Nanobody substitutions against a DUF7674 family protein

The surface this nanobody covers is built from helices and their neighbouring loops. It is rich in aspartate and glutamate, with hydrophobic side chains and some arginines among them. It belongs to our target, a DUF7674 family protein from Micromonosporaceae.

Target sequence: MTTETEFVQAFVDRFPVLRPDYDDHVEDMGELLPHVIFGVGEGFTDRIVDAYLGDDDPLDWRSVLMFFEEHFDRGDRGIDEVLVTSFLDRLPWSNQPGYDLVDQLPEQLRTRFDLLRPTAGATRDS

Starting nanobody: QVQLQESGGGLVQAGGSLRLSCAASGSIFGANLLGWYRQAPGKQRELVAVILDGKPYYADSVKGRFTISRDNAKNTVYLQMDSLRPEDTAVYYCNAIFWGIITLDYWGQGTQVTVSS

Predicted complex (target, then binder):
């Protein structure tokens, strides 16, 4: 079991509203794939953005961001790669709903996000 | 500069077959994840099939009907789609992702697949 796998399990344990999605992923894929469960479309990243946009979502997105910040940049390459590639780089672009979530990123996550998207106003096509 | 180029889409009757191809530049073909996603109008893009660490993974909706494969000599990823259904109608995108300190995420332009009843 990799440390990024353990991170995802800890994340779902901390935020049990995600357990059904975790279980569906493992059933569908046959194992936990950290980059895929966060990934494009119907993954954890989009779920977090939806929680930010929704008023009644049981997922506490502020606590999620703090949980990610607590694990980020702690010397674990696997955890950092999931958070950079599959969370930060998957956040909305400036022309998409939910982009304002970027303004809520804690310090270390925001610093890394700014390296991924250094051009203000950049869209997915740029 | 097109980094990934899809081909093989089109109109097909339900029950039919199509084979999609995605030609990648040599450096992009070495990505950590290579695969296919699709997007129907008004819906989010969804995973269809990916190759990760040499192993194929499939969404439940296509398992048993679609097959992903790669030809390393041609730097090409294929999606063989059999027993097509109208709900498979979508734009199909090739995707290549490198993960690391700096993420590189490449998408093709998409190819339309339309399955008529």
């Amino acid at each position: 079991m990799t440390t990024e796998t353990e991170f995802v399990q800890a994340f779902v344990d901390r935020f049990p509203v995600l357990r059904p999605d975790y279980d569906d992923h493992v059933e569908d894929m046959g194992e936990l794939l950290p980059h895929v469960i966060f990934g494009v479309g119907e993954g954890f990243t989009d779920r977090i953005v939806d929680a930010y946009l929704g008023d009644d979502d049981p997922l506490d997105w502020r606590s999620v961001l703090m949980f990610f910040e607590e694990h980020f940049d702690r010397g674990d390459r696997g955890i950092d790669e999931v958070l950079v590639t599959s969370f930060l780089d998957r956040l909305p672009w400036s022309n998409q709903p939910g982009y304002d979530l970027v303004d809520q990123l804690p310090e270390q996550l925001r610093t890394r996000f700014d390296l991924l998207r250094p051009t203000a106003g950049a869209t997915r096509d740029s | 500069q097109v980094q990934l180029q899809e081909s093989g889409g089109g109109l097909v009757q339900a029950g039919g077959s199509l084979r999609l191809s995605c030609a990648a530049s040599g450096s992009i073909f070495g990505a950590n994840l290579l695969g296919w996603y699709r997007q129907a109008p008004g819906k989010q893009r969804e995973l269809v099939a990916v190759i990760l660490d040499g192993k194929p993974y499939y969404a439940d909706s296509v398992k048993g009907r679609f097959t992903i494969s790669r030809d390393n000599a041609k730097n090409t990823v294929y999606l063989q789609m059999d027993s097509l259904r109208p709900e498979d109608t979508a734009v199909y995108y090739c995707n290549a992702i490198f993960w690391g300190i700096i993420t590189l995420d490449y998408w093709g332009q998409g190819t339309q697949v339309t399955v008529s009843s």

Every structure here, and every verdict on binding, is computed rather than measured. Each mutant is made from the baseline, the best design so far, and compared with it. Substitutions are always in the binder, and numbering runs sequentially along each chain instead of following an antibody scheme.

1. What happens when Y58F removes a hydroxyl from CDR2? Prediction: binding is essentially unchanged, and the baseline stays. Tyrosine and phenylalanine alike only graze target D28 and M29, so the hydroxyl seems to have little work to do here.

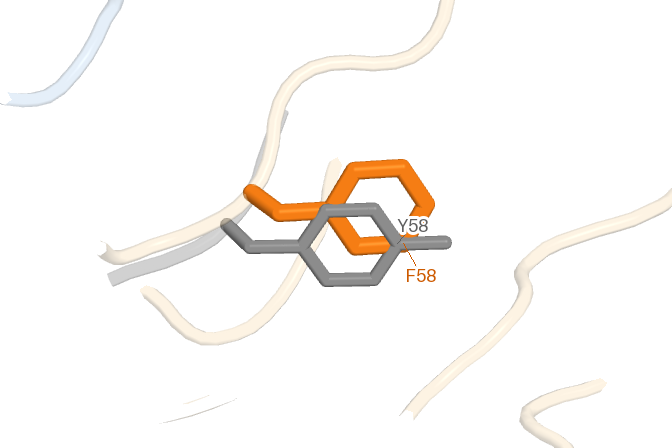
Y58F is shown with the old side chain gray and the new one orange; target residues, blue in the close-ups, are too distant to appear here. The close-ups each come from a single predicted structure, whose polar contacts are dashed; the text counts only contacts that most of the models share.

2. How does T103N, which puts an amide into CDR3, compare? Prediction: the mutant underperforms in silico and is set aside. Threonine hydrogen bonds to target T85 and rests against T85 and D89. Asparagine still bonds to T85 and also reaches the backbone of target V84, but its packing shifts from D89 to target L116. An added hydrogen bond evidently guarantees nothing, and the site may prefer a compact side chain bearing a hydroxyl.

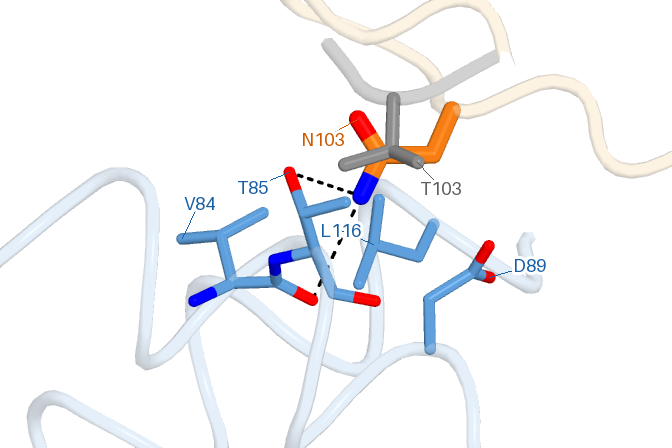
T103N is shown with target V84, T85, D89 and L116.

3. What follows from W99L, trading an aromatic CDR3 residue for an aliphatic one? Prediction: binding is sharply reduced, so tryptophan stays. Its rings lie against target H35 and T85, whereas the leucine mutant cannot be placed reliably on the target. Hydrophobicity alone appears insufficient, perhaps because a flat ring fits against histidine better than a branched chain does.

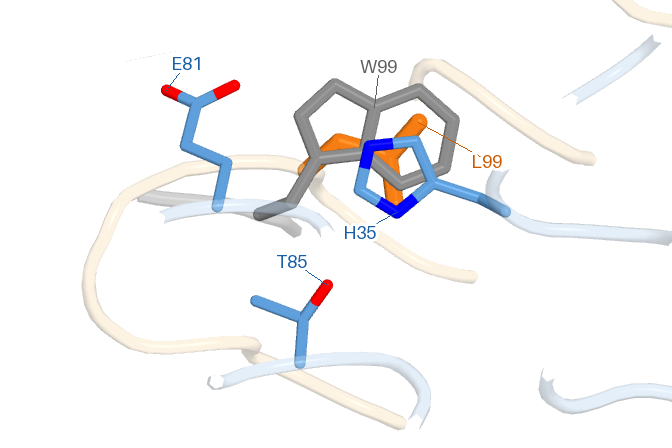
W99L appears beside target H35, E81 and T85.

4. What does a little more bulk in CDR2 do, in A59V? Prediction: the mutant outperforms in silico and becomes the baseline. Alanine just brushes target M29, and valine brushes both D28 and M29. Binder E46 also ceases to sit near the similarly charged target E42, but that happens in mutants 1 and 2 without benefit. Valine may fill space better at the rim, though the contacts do not really explain the gain.

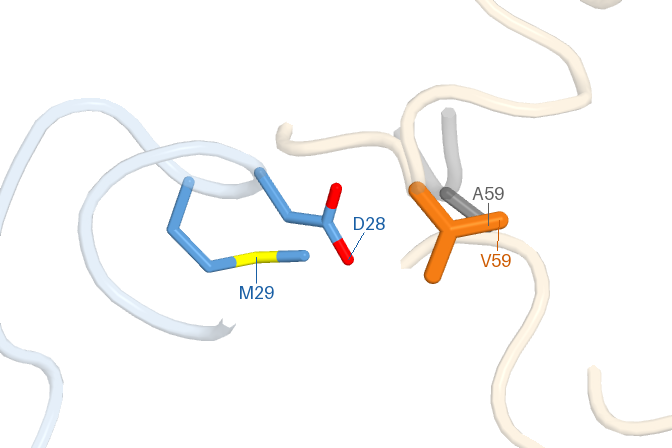
A59V is drawn with target D28 and M29.

5. Suppose W99S puts a small polar residue in CDR3: what then? Prediction: this is a far poorer binder, and the baseline stands. In that baseline, tryptophan touches target H35, E81 and T85. With serine, no dependable complex emerges, plausibly because so short a side chain leaves this patch uncovered.

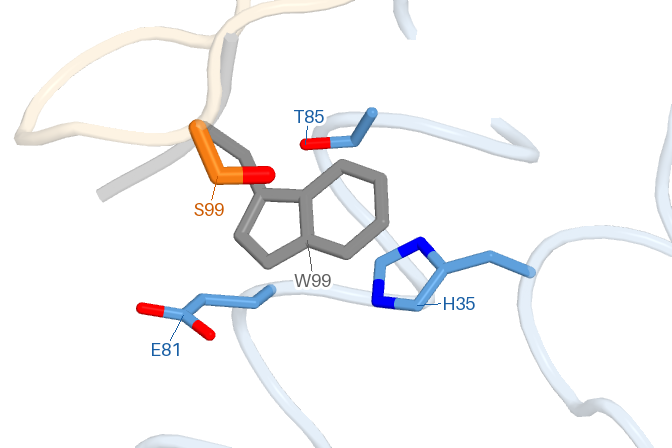
W99S, laid onto the earlier design's pose, is shown with target H35, E81 and T85.

6. How does the target respond to an acid in CDR2, with Y57E? Prediction: binding is greatly diminished, and the substitution is dropped. Tyrosine nestles against target M29, E31 and L33 and hydrogen bonds to E31. The glutamate mutant has no convincing binding geometry. Losing the ring probably costs that packing, and a negative charge near E31 may add repulsion.

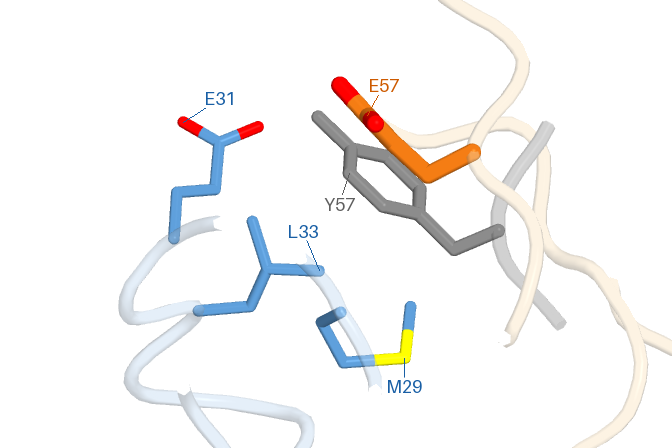
Y57E appears with target M29, E31 and L33.

7. And next door, what comes of replacing a ring through Y58T? Prediction: binding stays about level, so the baseline is kept. Threonine, like tyrosine, only skims target D28 and M29, while binder V59 now settles against M29. With both phenylalanine and threonine tolerated, position 58 looks peripheral even though it adjoins a sensitive residue.

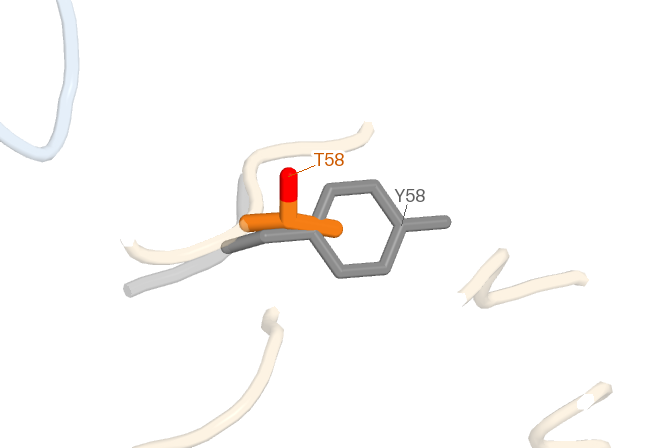
Y58T is shown with no target residue near enough to draw.

8. What does moving a side-chain branch do, as L52I does in CDR2? Prediction: the mutant ties with the baseline, near enough, and is not carried forward. Leucine sits against target L33, while isoleucine makes only glancing contact with target L33 and V36. Elsewhere, binder V59 takes over from Y57 against target M29, the backbone of binder G100 gains a hydrogen bond to target T85, and that of binder D60 loses its bond to target D28. These shifts may simply cancel.

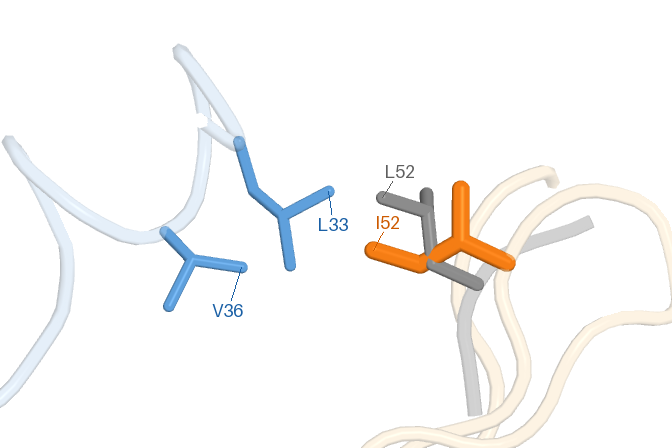
L52I is drawn with target L33 and V36.

9. What about the shorter acid in CDR2, Y57D? Prediction: the mutant is far inferior by the score, and tyrosine remains. The model finds no trustworthy placement for it. Aspartate presumably cannot reproduce the ring's fit across target M29, E31 and L33, and its carboxylate cannot donate a hydrogen bond to E31.

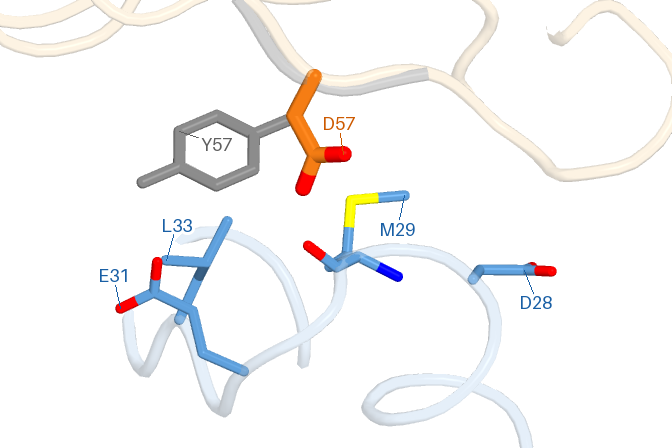
Y57D, laid onto the earlier design's pose, appears with target D28, M29, E31 and L33.

10. What happens when G100S gives a CDR3 glycine a side chain? Prediction: binding falls steeply, so glycine stays. Locally little changes: glycine grazes target E81, and serine grazes E81 and T85. But binder W99 comes away from E81, and the hydrogen bond from binder T103 moves to the backbone of T85. Farther off, binder R45 leaves target V40, while binder V59 and D60 meet target D28 and E27, respectively. Such scattered changes suggest that glycine permits a loop shape that affects how the whole nanobody sits.

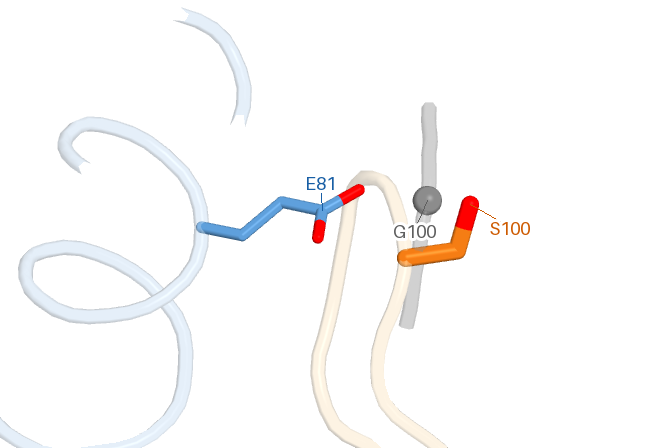
G100S is shown next to target E81.

11. How does one aromatic compare with another in CDR3, in W99Y? Prediction: the mutant underperforms by a wide margin in silico and is discarded. Where tryptophan covers target H35, E81 and T85, tyrosine yields no well-defined complex. Being aromatic is therefore not enough. The hydroxyl at the ring's tip may be hard to accommodate, although without a reliable structure that is conjecture.

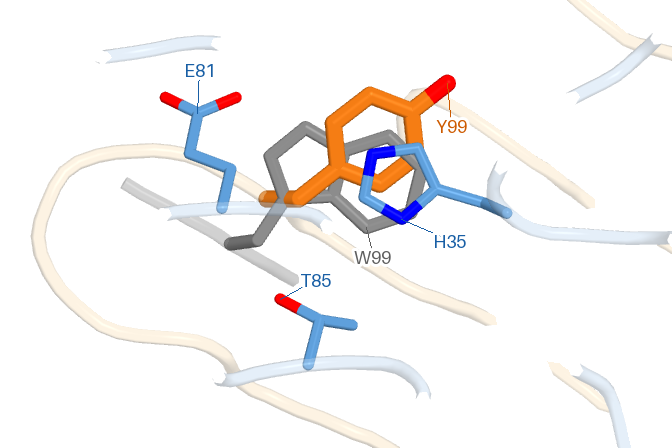
W99Y is drawn with target H35, E81 and T85.

12. What comes of changing CDR3 in several places, with F98Y/W99F/I101L/T103S? Prediction: binding is improved, and all four substitutions enter the baseline. Binder Y98 lightly touches target T85, where phenylalanine has no lasting contact. F99 keeps tryptophan's contact with target H35 but gives up E81 and T85. Unlike the unengaged isoleucine, L101 lies against target D80 and E81, and its backbone hydrogen bonds to target R112. S103 stays against T85, adds contact with target D89, and hydrogen bonds to D89 instead of T85. The backbone of binder G100 now bonds to T85, while binder R45 leaves target V40. The loop seems to spread its hold across these helical residues, but no single substitution can take the credit.

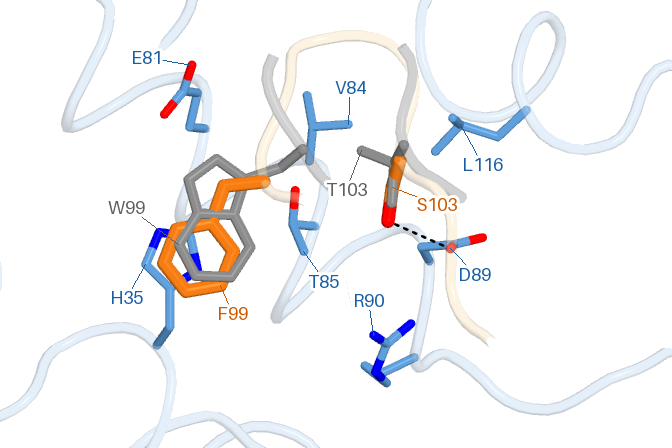
T103S and W99F are shown with target residues including H35, E81, T85 and D89.

13. How does L33V/V59S/G100Y/S103K, which spans all three CDRs, fare? Prediction: it is a much poorer binder, and the baseline holds. In the baseline, binder L33 in CDR1 skims target V36, V59 rests on target M29, and G100 and S103 hydrogen bond to target T85 and D89, respectively. The mutant has no credible docked arrangement. G100Y is a reasonable suspect given mutant 10, and lysine may be too long for position 103, but the effects cannot be separated.

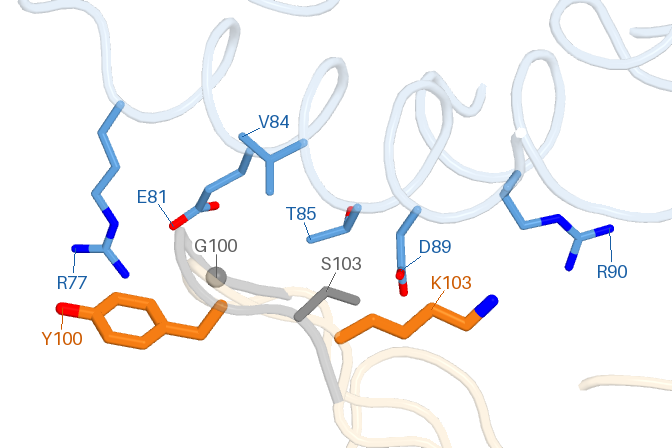
S103K and G100Y appear with target residues including E81, T85, D89 and R90.

14. What about the more polar, more charged surface of L52R/Y57D/Y98S/L101R? Prediction: binding is severely reduced, and none of these is kept. The substitutions replace L52 against target L33, Y57 against target M29, E31 and L33, Y98 near target T85, and L101 against target D80 and E81. Arginines might seem suited to an acidic target, yet no reliable complex forms in the model. Y57D alone is very damaging in mutant 9, so we learn little about its companions.

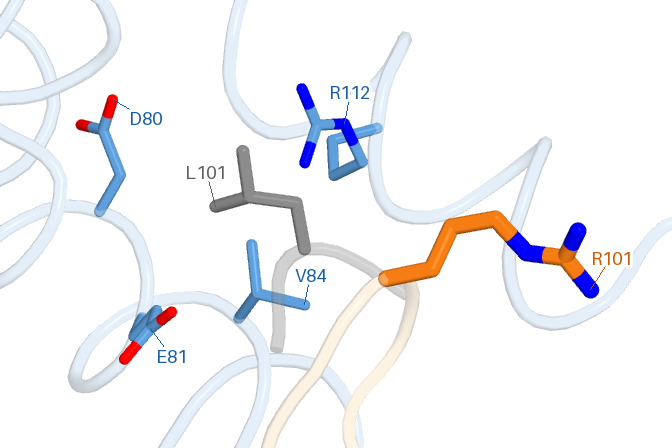
L101R, laid onto the earlier design's pose, is drawn with target D80, E81, V84 and R112.

15. What does I102N do by making a hydrophobic CDR3 residue polar? Prediction: the mutant is superior by the score and becomes the baseline. Isoleucine only brushes target L116, and asparagine only brushes target R112, but neighbouring binder L101 gains packing against target V84. A polar residue may suit this loosely engaged position and let the leucine settle more closely, which would make the benefit indirect.

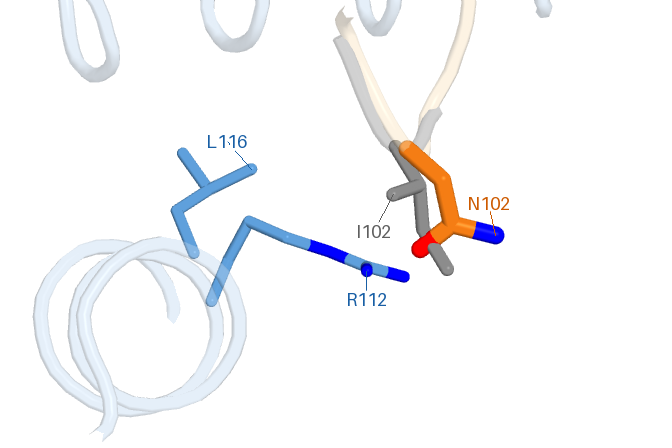
I102N is shown with target R112 and L116.

16. How does a positive charge in CDR2 compare, with Y57K? Prediction: binding is strongly diminished, so tyrosine is retained. Lysine forms a salt bridge with target E31, hydrogen bonds to the backbone of target M29 and still touches target L33. However, the ring's packing against M29 and E31 disappears, binder K55 loses its own salt bridge to E31, and binder L101 parts from target V84. The new charge pair seems merely to displace an existing one, at the price of the ring.

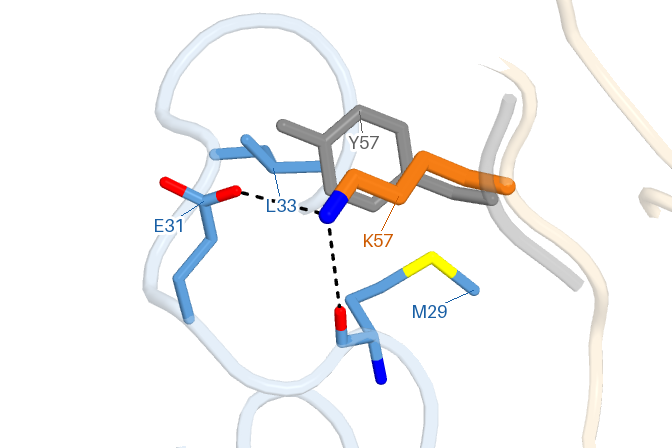
Y57K appears with target M29, E31 and L33.

The best design overall is mutant 15, which carries A59V/F98Y/W99F/I101L/I102N/T103S. It is a far better predicted binder than the starting nanobody, and its interface is modelled with confidence.

Final sequence: QVQLQESGGGLVQAGGSLRLSCAASGSIFGANLLGWYRQAPGKQRELVAVILDGKPYYVDSVKGRFTISRDNAKNTVYLQMDSLRPEDTAVYYCNAIYFGLNSLDYWGQGTQVTVSS

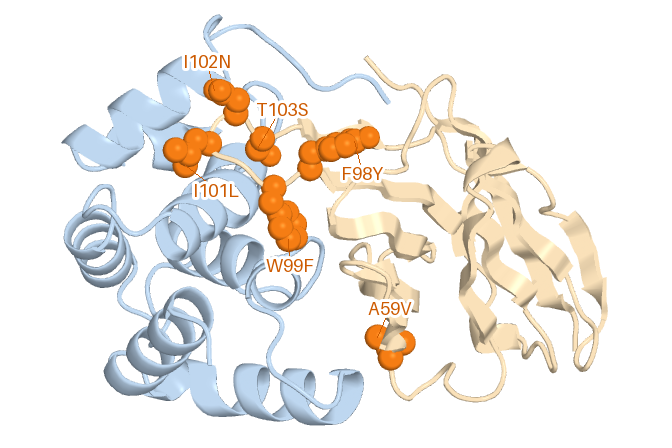
The whole final complex is shown with the target pale blue, the binder pale orange and the side chains that differ from the start as orange spheres.

So what does this target want from a binder? In CDR2, the predictions favor tyrosine at 57, lying across target M29, E31 and L33 and hydrogen bonding to E31, with binder K55 supplying the salt bridge. They accept leucine or isoleucine at 52, prefer valine to alanine at 59, and leave some freedom at 58. The framework also takes part, with L47 on target M29, D60 and K63 at target D28, and W107 on target V40 and R124, though no substitution tests these positions.

In CDR3, the predictions favor an aromatic residue without a hydroxyl at 99, against target H35, and glycine at 100, whose backbone bonds to target T85. The best loop has leucine at 101 against target D80, E81 and V84, asparagine at 102, and a small hydroxyl-bearing residue at 103 beside target T85 and D89, while binder D105 pairs with target R90. Binder Y98, F99, L101 and S103 are supported only as a set.

The predictions argue against charged replacements at 57, against leucine, serine or tyrosine at 99, against adding a side chain at 100, and against asparagine at 103. Acidic as this surface is, they favor close packing and a well-fitted loop over the added positive charges tried here.